# Recognition of chloroplast initiation factor IF-1 by a helical minibinder

The target was chloroplastic translation initiation factor IF-1 from Lamiales, a small protein that helps the ribosome begin protein synthesis. Its binding site ran across several strands, their adjoining loops and a short helix, with exposed aromatic rings set among basic side chains.

Target sequence: MTEQKWIHEGLITESLPNGMFRVQLDNGDVVLGYISGKIRRSFIRILPGDKVKIEGSRYDSTRGRIIYRLPKKDSKDSKKDSKDSKKDSKD

Starting binder, 93 residues: GEEEEEEEEEAEEAEEFEERMSGKEMFLFMDYYEILSEIVQREIGKNLSKKEKREIIDRAVARLADYAKREGKPMSEQLARLLRVQLKDIYVQ

The predicted pose of the binder on its target:
């Protein structure tokens, strides 16, 4: 127990009005998270259904800072393969 | 212009602080953010300009900082800056 902070992975379940998100952690707990300034300035959108890394204070197990959006879907070749239709505008 | 340049510098400084906040500072930030969010939500209406919204936010942060100082627990400028930037990113759109 040397760190003042904790880091977990979780699933965004709800977007809240004050710019926070409800996050269900991989350990089953539910916390509130806000998006880090770095993510906001990178134009990364966080939506319900996204997997994230969330960082919090050891003094507060109920709230944290969303620091990274994880890859959420891996069936990109079979599900959303409309990439071919985008190529028809040239050539 | 000059306003946009000042906002960019403030946001960069806030990001630097945010990335190095201690757990104790994160706890304070979250407490203050919730208090300020509630105040700002009540005061910001649909018909306000971006400038008016920024002024409401600046005033709310300044008042909370003054209160904290009177209670013997002055808010650091770094924390106040992060609060201003975070609130503006959320409520001034």
């Amino acid at each position: 127990m040397t760190e003042q902070k904790w880091i977990h992975e979780g699933l965004i379940t709800e977007s809240l009005p004050n710019g926070m998100f409800r996050v269900q952690l991989d350990n089953g707990d539910v916390v509130l998270g806000y998006i880090s300034g770095k993510i906001r300035r990178s134009f990364i959108r966080i939506l319900p259904g996204d997997k994230v890394k969330i960082e919090g204070s050891r003094y507060d197990s109920t709230r944290g800072r969303i620091i990274y959006r994880l890859p959420k879907k891996d069936s990109k070749d079979s599900k959303k393969d409309s990439k071919d239709s985008k190529k028809d505008s040239k050539d | 212009g000059e306003e946009e340049e000042e906002e960019e510098e403030e946001a960069e400084e806030a990001e630097e602080f945010e990335e190095r906040m201690s757990g104790k500072e994160m706890f304070l930030f979250m407490d203050y953010y919730e208090i300020l969010s509630e105040i700002v939500q009540r005061e910001i209406g649909k018909n306000l300009s971006k400038k008016e919204k920024r002024e409401i936010i600046d005033r709310a942060v300044a008042r909370l900082a003054d209160y904290a100082k009177r209670e013997g627990k002055p808010m650091s400028e770094q924390l106040a800056r992060l609060l201003r930037v975070q609130l503006k990113d959320i409520y001034v759109q």

In the starting complex, the binder's acidic first helix faced target Lys38 and Arg65. Its second helix crossed the strands near target Tyr34, Gly56 and Arg63, and its fourth reached target Arg40.

All structures and effects described here were predicted and assessed at the interface by computation, not measured. Each variant was made from the best design so far, called the parent.

## Glu18Asn and Phe29Tyr

Glu18Asn with Phe29Tyr gave a much poorer predicted binder than the starting design. In the first helix, Glu18 had formed a salt bridge with target Arg65 and hydrogen bonds to target Tyr34 and the Gly37 backbone. Phe29, in the second helix, had rested against the same tyrosine. The variant could not be placed reliably, so its contacts were unknown, but losing the negative charge was a plausible cause.

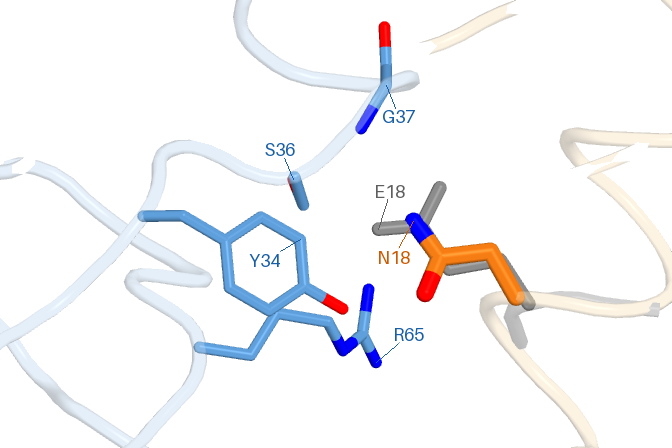
Glu18Asn laid onto the parent's pose near target Tyr34, Gly37 and Arg65, with the old side chain gray, the new one orange and target residues blue. Only one of the repeated predictions is pictured each time, with dashes for its possible hydrogen bonds; the text counts only contacts that most of the models share.

## Met26Asp and Phe27Ala

Met26Asp and Phe27Ala, both in the second helix, were predicted to destabilize the complex greatly. Met26 had lain against target Lys5, Glu55 and Gly56, and Phe27 against target Tyr59 and Asp60. Both replacements only grazed the surface. Aspartate is short and costly to remove from water, which probably made it a poor substitute for methionine.

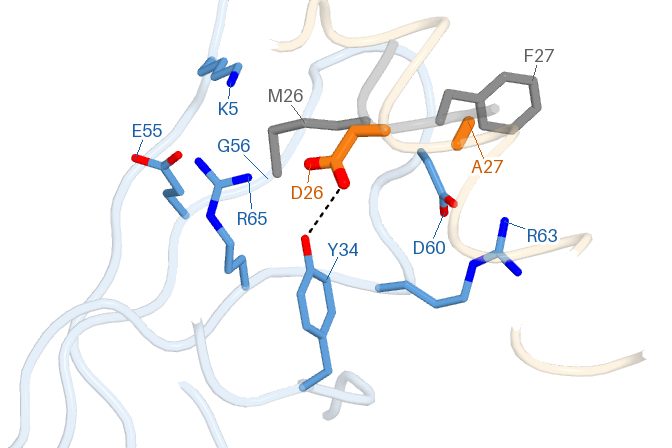
Met26Asp and Phe27Ala beside target Lys5, Glu55, Gly56 and Asp60.

## Ser22Lys, Met26Arg and Phe29Tyr

Combining Ser22Lys, Met26Arg and Phe29Tyr was expected to hurt severely. Lys22, in the loop before the second helix, reached target Glu3, and Tyr29 kept the contact with target Tyr34. Arg26, however, sat loosely, and backbone hydrogen bonds to target Lys5 and Ser57 disappeared. Length alone apparently could not replace methionine's nonpolar fit.

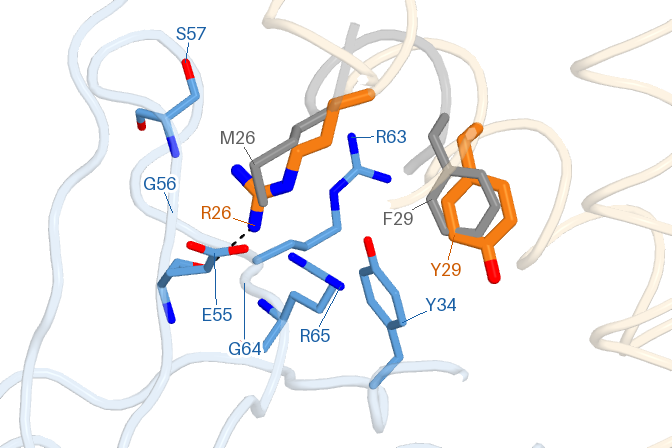
Met26Arg and Phe29Tyr near target Tyr34, Glu55, Ser57 and Arg65.

## Glu15Lys, Tyr33Ile and Gln86Asn

The variant carrying Glu15Lys, Tyr33Ile and Gln86Asn was a poorer predicted binder. Position 15 lost contact with target Lys38, perhaps through charge repulsion. Ile33 traded a hydrogen bond to the target Asn18 backbone for packing against target Met20. In the fourth helix, the shorter Asn86 lost glutamine's contact with target Tyr34 and its hydrogen bond to target Arg40. Salt bridges to target Arg65 also broke.

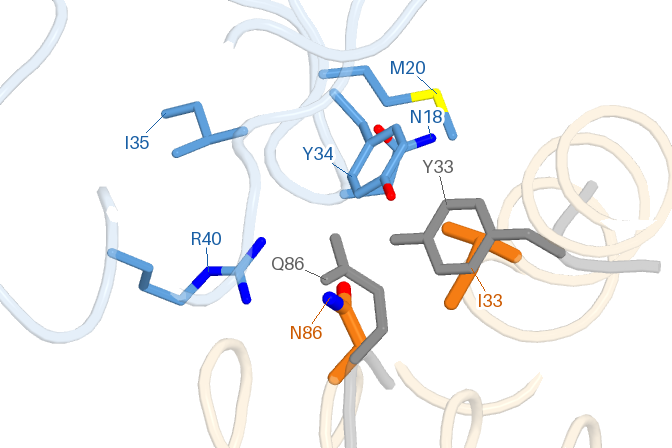
Gln86Asn and Tyr33Ile with target Asn18, Met20, Tyr34 and Arg40.

## Met26Gln and Gln86Glu

A large destabilization was predicted for Met26Gln with Gln86Glu. Gln26 hydrogen-bonded to the target Glu55 backbone, and Glu86 formed a salt bridge with target Arg40, but both positions gave up their earlier packing. Polar groups must shed water to pair, so the new bonds may not have repaid that loss.

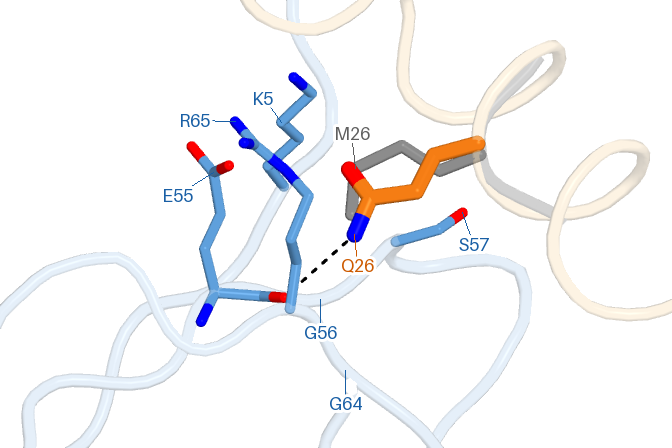
Met26Gln beside target Lys5, Glu55 and Gly56.

## Glu18Asp, Asp31Gly and Gln86Leu

Together, Glu18Asp, Asp31Gly and Gln86Leu were expected to hurt. Asp18 preserved glutamate's hydrogen bonds and salt bridge, though not its contact with target Ser36. Gly31, in the second helix, gave up a salt bridge to target Arg63, and Leu86 lay against target Arg40 without hydrogen-bonding to it. Any of these losses could have contributed.

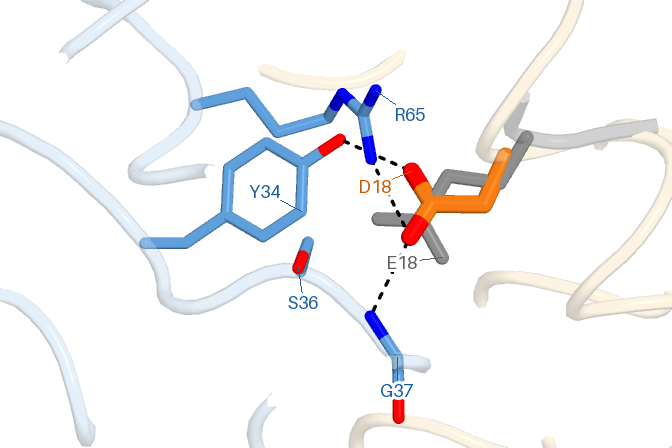
Glu18Asp among target Tyr34, Ser36, Gly37 and Arg65.

## Glu15Leu, Glu18Pro and Tyr33His

Glu15Leu, Glu18Pro and Tyr33His produced a far poorer predicted binder. Leu15 found no lasting partner, and Pro18 replaced the glutamate's network with only a backbone hydrogen bond to target Arg65. His33 touched target Asn18 and Met20 but lacked tyrosine's hydrogen bond. Besides removing a charge, proline may have distorted the first helix.

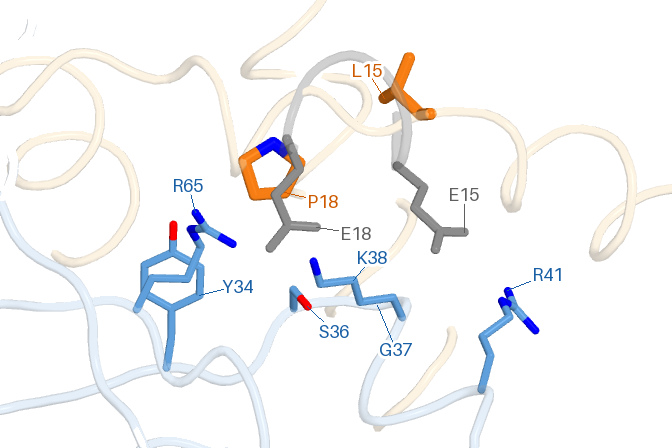
Glu18Pro and Glu15Leu facing target Tyr34, Lys38, Arg41 and Arg65.

## Glu18Asp and Phe29Glu

Pairing Glu18Asp with Phe29Glu was predicted to be strongly destabilizing. No dependable arrangement of the complex emerged. Since Asp18 had earlier kept most of glutamate's contacts, suspicion fell on Glu29, which put a charge where a ring had met target Tyr34, although that change was not tested alone.

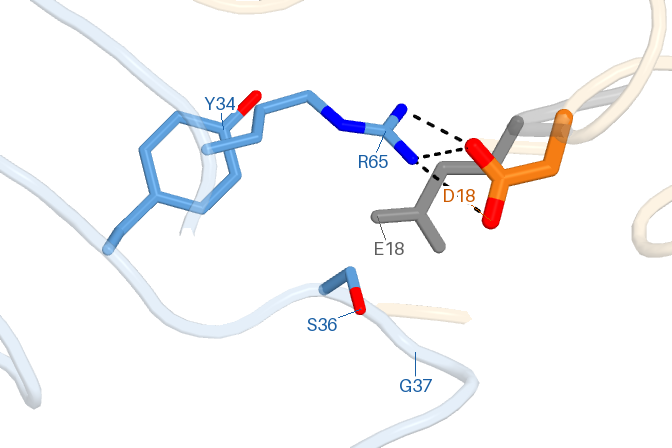
Glu18Asp with target Tyr34, Gly37 and Arg65.

## Glu15Gln, Glu19Met and Gly23Asp

With Glu15Gln, Glu19Met and Gly23Asp, the design became a poorer predicted binder. Gln15 still contacted target Lys38, but Met19 could not maintain the salt bridge to target Arg65. At the start of the second helix, Asp23 gained packing against target Ser57 and Tyr59 while losing a backbone hydrogen bond to target Gln4. The losses seemed to outweigh the gains.

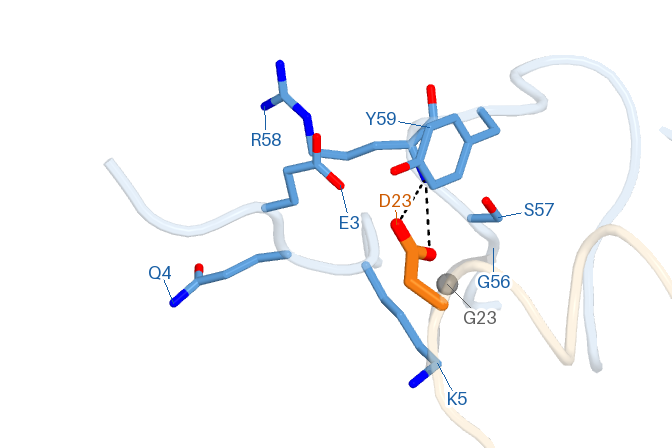
Gly23Asp near target Gln4, Ser57 and Tyr59.

## Phe27Ala and Lys53Arg

Phe27Ala with Lys53Arg gave a better predicted binder, which became the parent. Ala27 surrendered the ring's packing against target Tyr59 and Asp60, while neighboring Met26 gained contact with target Ser57. Position 53, in the third helix, had no steady target contact before or after. Removing the ring may have let the second helix settle, though the contacts did not fully explain the gain. The result also pointed to Met26Asp as the liability in the earlier variant containing Ala27.

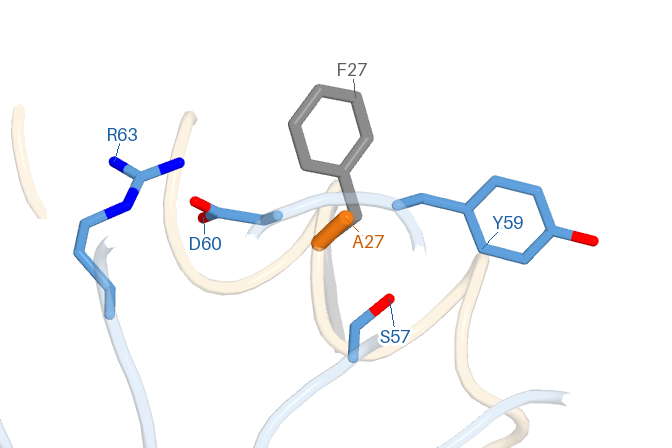
Phe27Ala beside target Ser57, Tyr59, Asp60 and Arg63.

## Glu15Trp, Glu19Arg and Gly23Arg

On the new parent, Glu15Trp, Glu19Arg and Gly23Arg were expected to hurt greatly. Trp15 lay against target Arg41 where glutamate had formed a salt bridge, and neither Arg19 nor the unchanged Glu18 kept a salt bridge to target Arg65. Arg23 paired with target Glu3 but lost glycine's backbone hydrogen bonds. Making this region more positive probably suited the basic site badly.

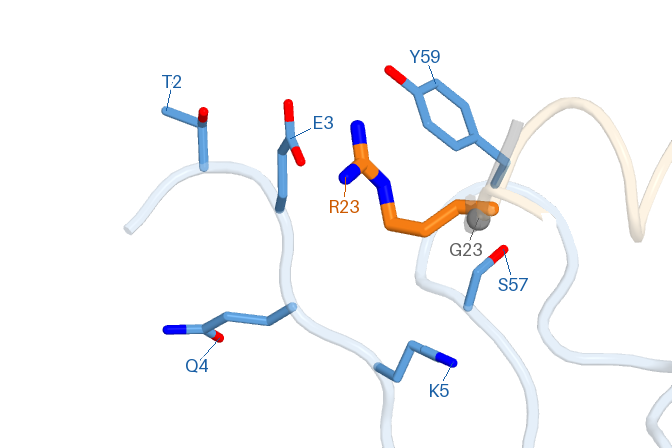
Gly23Arg among target Glu3, Gln4, Lys5, Ser57 and Tyr59.

## Lys24Leu, Asp89Tyr and Tyr91Phe

Lys24Leu, Asp89Tyr and Tyr91Phe were predicted to stabilize the complex, and all were carried forward. Leu24 kept the contact with target Tyr59 using a wholly nonpolar side chain. In the fourth helix, Tyr89 still lay against target Arg40, although aspartate's salt bridges to target Arg40 and Arg41 were gone, and binder Glu12 now paired with the latter. Phe91 made no lasting contact. Binder Glu18 and Met26 both extended their packing, so a closer fit may have helped, but no single change could be credited.

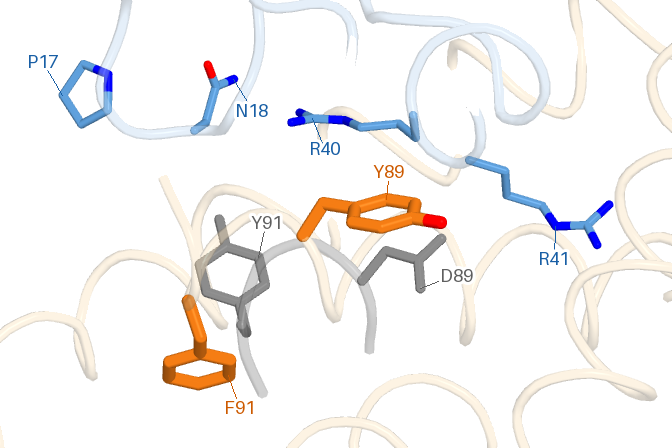
Asp89Tyr and Tyr91Phe with target Asn18, Arg40 and Arg41.

## Glu18Ser, Met26Gln and Tyr33Trp

A much poorer predicted binder resulted from Glu18Ser, Met26Gln and Tyr33Trp. Trp33 reproduced tyrosine's contacts, making the other changes the likelier causes. Ser18 only brushed target Tyr34 and Arg65, and Gln26 exchanged broad packing for a hydrogen bond to the target Arg63 backbone.

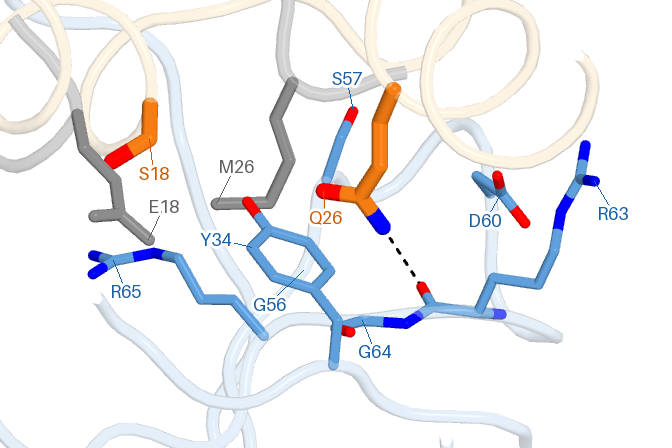
Met26Gln and Glu18Ser near target Tyr34, Gly56, Arg63 and Arg65.

## Met26Val and Gln93Met

Met26Val and Gln93Met were expected to hurt substantially. The terminal Met93 gained contact with target Gly19 and Phe21. Val26 still met target Gly56 and Ser57 but no longer reached target Lys5, Glu55 or Arg65. Nonpolar character thus seemed insufficient here without methionine's length and flexibility.

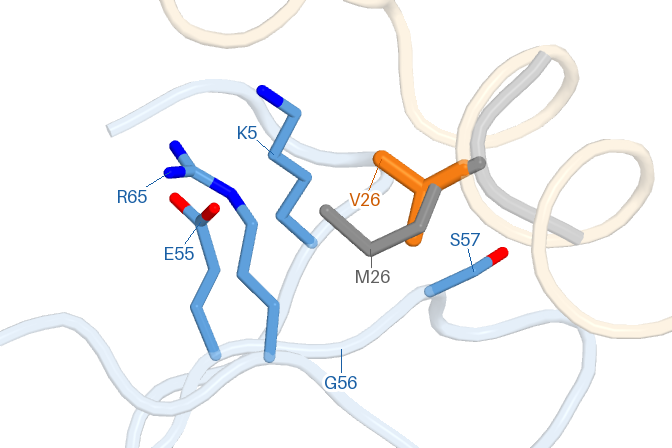
Met26Val with target Lys5, Glu55, Gly56, Ser57 and Arg65.

## Glu19Ser, Met26Thr and Ile90Lys

Introducing Glu19Ser, Met26Thr and Ile90Lys was predicted to destabilize the complex severely. Ser19 lost the salt bridge to target Arg65, the short Thr26 retained almost no contact, and Lys90 loosened the fourth helix's packing against target Asn18. Binder Gly23 also changed hydrogen-bond partners, suggesting that the second helix had shifted.

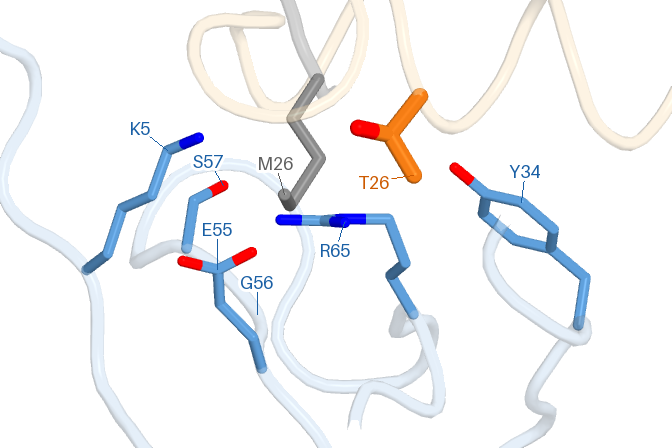
Met26Thr near target Lys5, Tyr34, Gly56 and Arg65.

## Glu15Asp, Ala27Arg and Tyr89Phe

Glu15Asp, Ala27Arg and Tyr89Phe made a poorer predicted binder. Asp15 kept the salt bridge to target Arg41 but moved its packing from target Lys38 to Gly37. Arg27 restored contact with target Tyr59 and Asp60, and Phe89 added contact with target Ile35. These gains may have been offset as binder Glu12 lost its salt bridge and Glu18 its packing against target Tyr34.

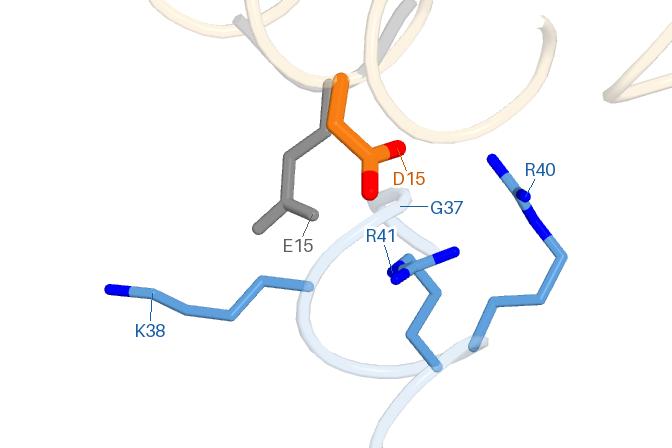
Glu15Asp facing target Gly37, Lys38 and Arg41.

## Glu18Arg, Ser22Tyr and Tyr89Lys

The combination of Glu18Arg, Ser22Tyr and Tyr89Lys was expected to hurt badly. Its position on the target was too uncertain to assign contacts. Judging from the parent, Arg18 would have faced target Arg65 and Lys89 target Arg40, making repulsion a reasonable explanation. The role of Tyr22 was unclear.

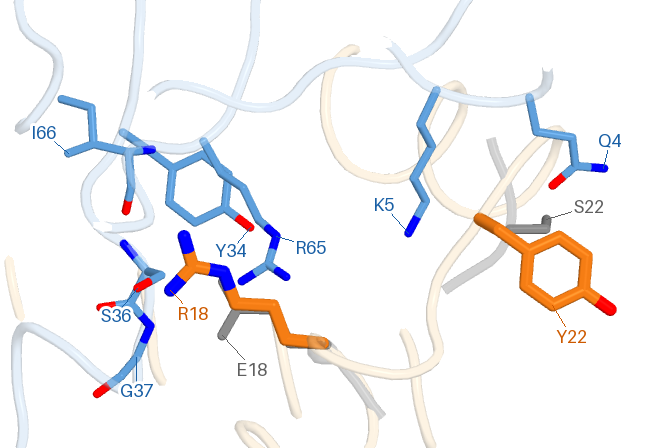
Glu18Arg and Ser22Tyr laid onto the parent's pose near target Gln4, Lys5, Tyr34 and Arg65.

## Ser22Thr, Met30Ile and Glu71Lys

Ser22Thr, Met30Ile and Glu71Lys left predicted binding essentially unchanged, and the parent was kept. In the second helix, Ile30 maintained methionine's packing against target Tyr34 and Arg63 and added target Gly64, while losing a backbone hydrogen bond. Thr22 stayed peripheral and position 71 had no steady partner. Position 30 thus appeared to tolerate a branched nonpolar residue.

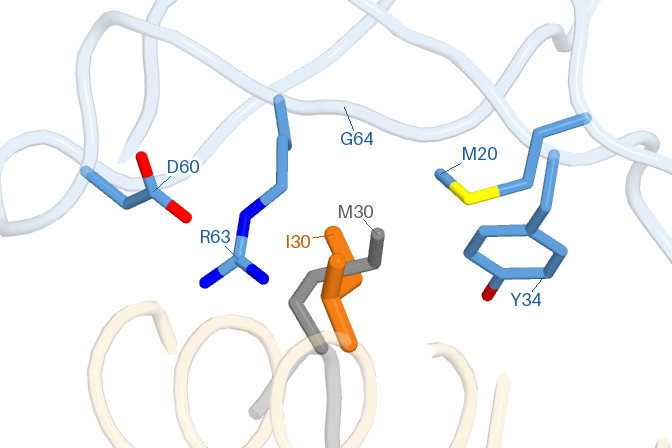
Met30Ile beside target Tyr34, Arg63 and Gly64.

## Gly1Ser, Lys69Glu and Ile90Val

Gly1Ser, Lys69Glu and Ile90Val were expected neither to help nor to hurt appreciably, and were not retained. Positions 1 and 69 made no lasting target contact. Val90 met target Asn18 as isoleucine had, suggesting that a slightly smaller nonpolar group was enough.

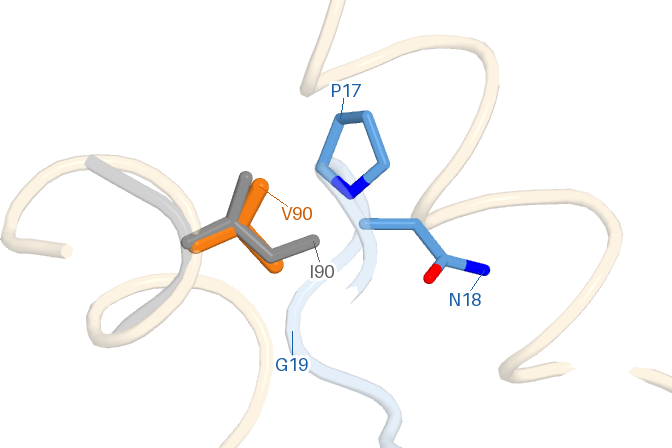
Ile90Val near target Pro17, Asn18 and Gly19.

## The final design

Best sequence overall: GEEEEEEEEEAEEAEEFEERMSGLEMALFMDYYEILSEIVQREIGKNLSKKERREIIDRAVARLADYAKREGKPMSEQLARLLRVQLKYIFVQ

This design combined Lys24Leu, Phe27Ala, Lys53Arg, Asp89Tyr and Tyr91Phe. It was a far better predicted binder than the starting design, and its interface was modelled with confidence.

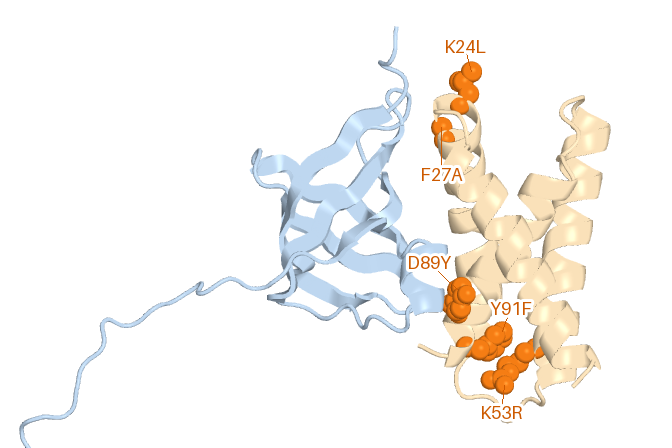
The final complex, with the target pale blue, the binder pale orange and side chains that differ from the start as orange spheres.

## What the target asked of a binder

The predictions most consistently favored keeping binder Glu18 and Met26, although every variant carried several changes and individual roles remained inferences. Glu18 joined target Tyr34, Ser36, Gly37 and Arg65 in one network, which only aspartate came close to reproducing. Met26 supplied a long, flexible, nonpolar chain across the target's strands. Every variant with a charged, polar or short branched residue there fared much worse.

Around these anchors, the predictions favored acids opposite the target's arginines: binder Glu12 and Glu15 for Arg41, Glu19 for Arg65, and Asp31 and Glu34 for Arg63. Target Tyr34 was best covered by binder Phe29, Gln86 and either methionine or isoleucine at position 30. Binder Gly23 offered backbone hydrogen bonds to target Gln4 and Ser57, while Tyr33, Ser37 and Gln41 hydrogen-bonded to target Asn18.

The edges allowed more freedom. The favored binder had leucine at position 24, a small residue at 27, tyrosine at 89 and isoleucine or valine at 90. The predictions argued against positive charges on the first helix's binding face, against proline within it, and against trading Met26's packing for a new hydrogen bond.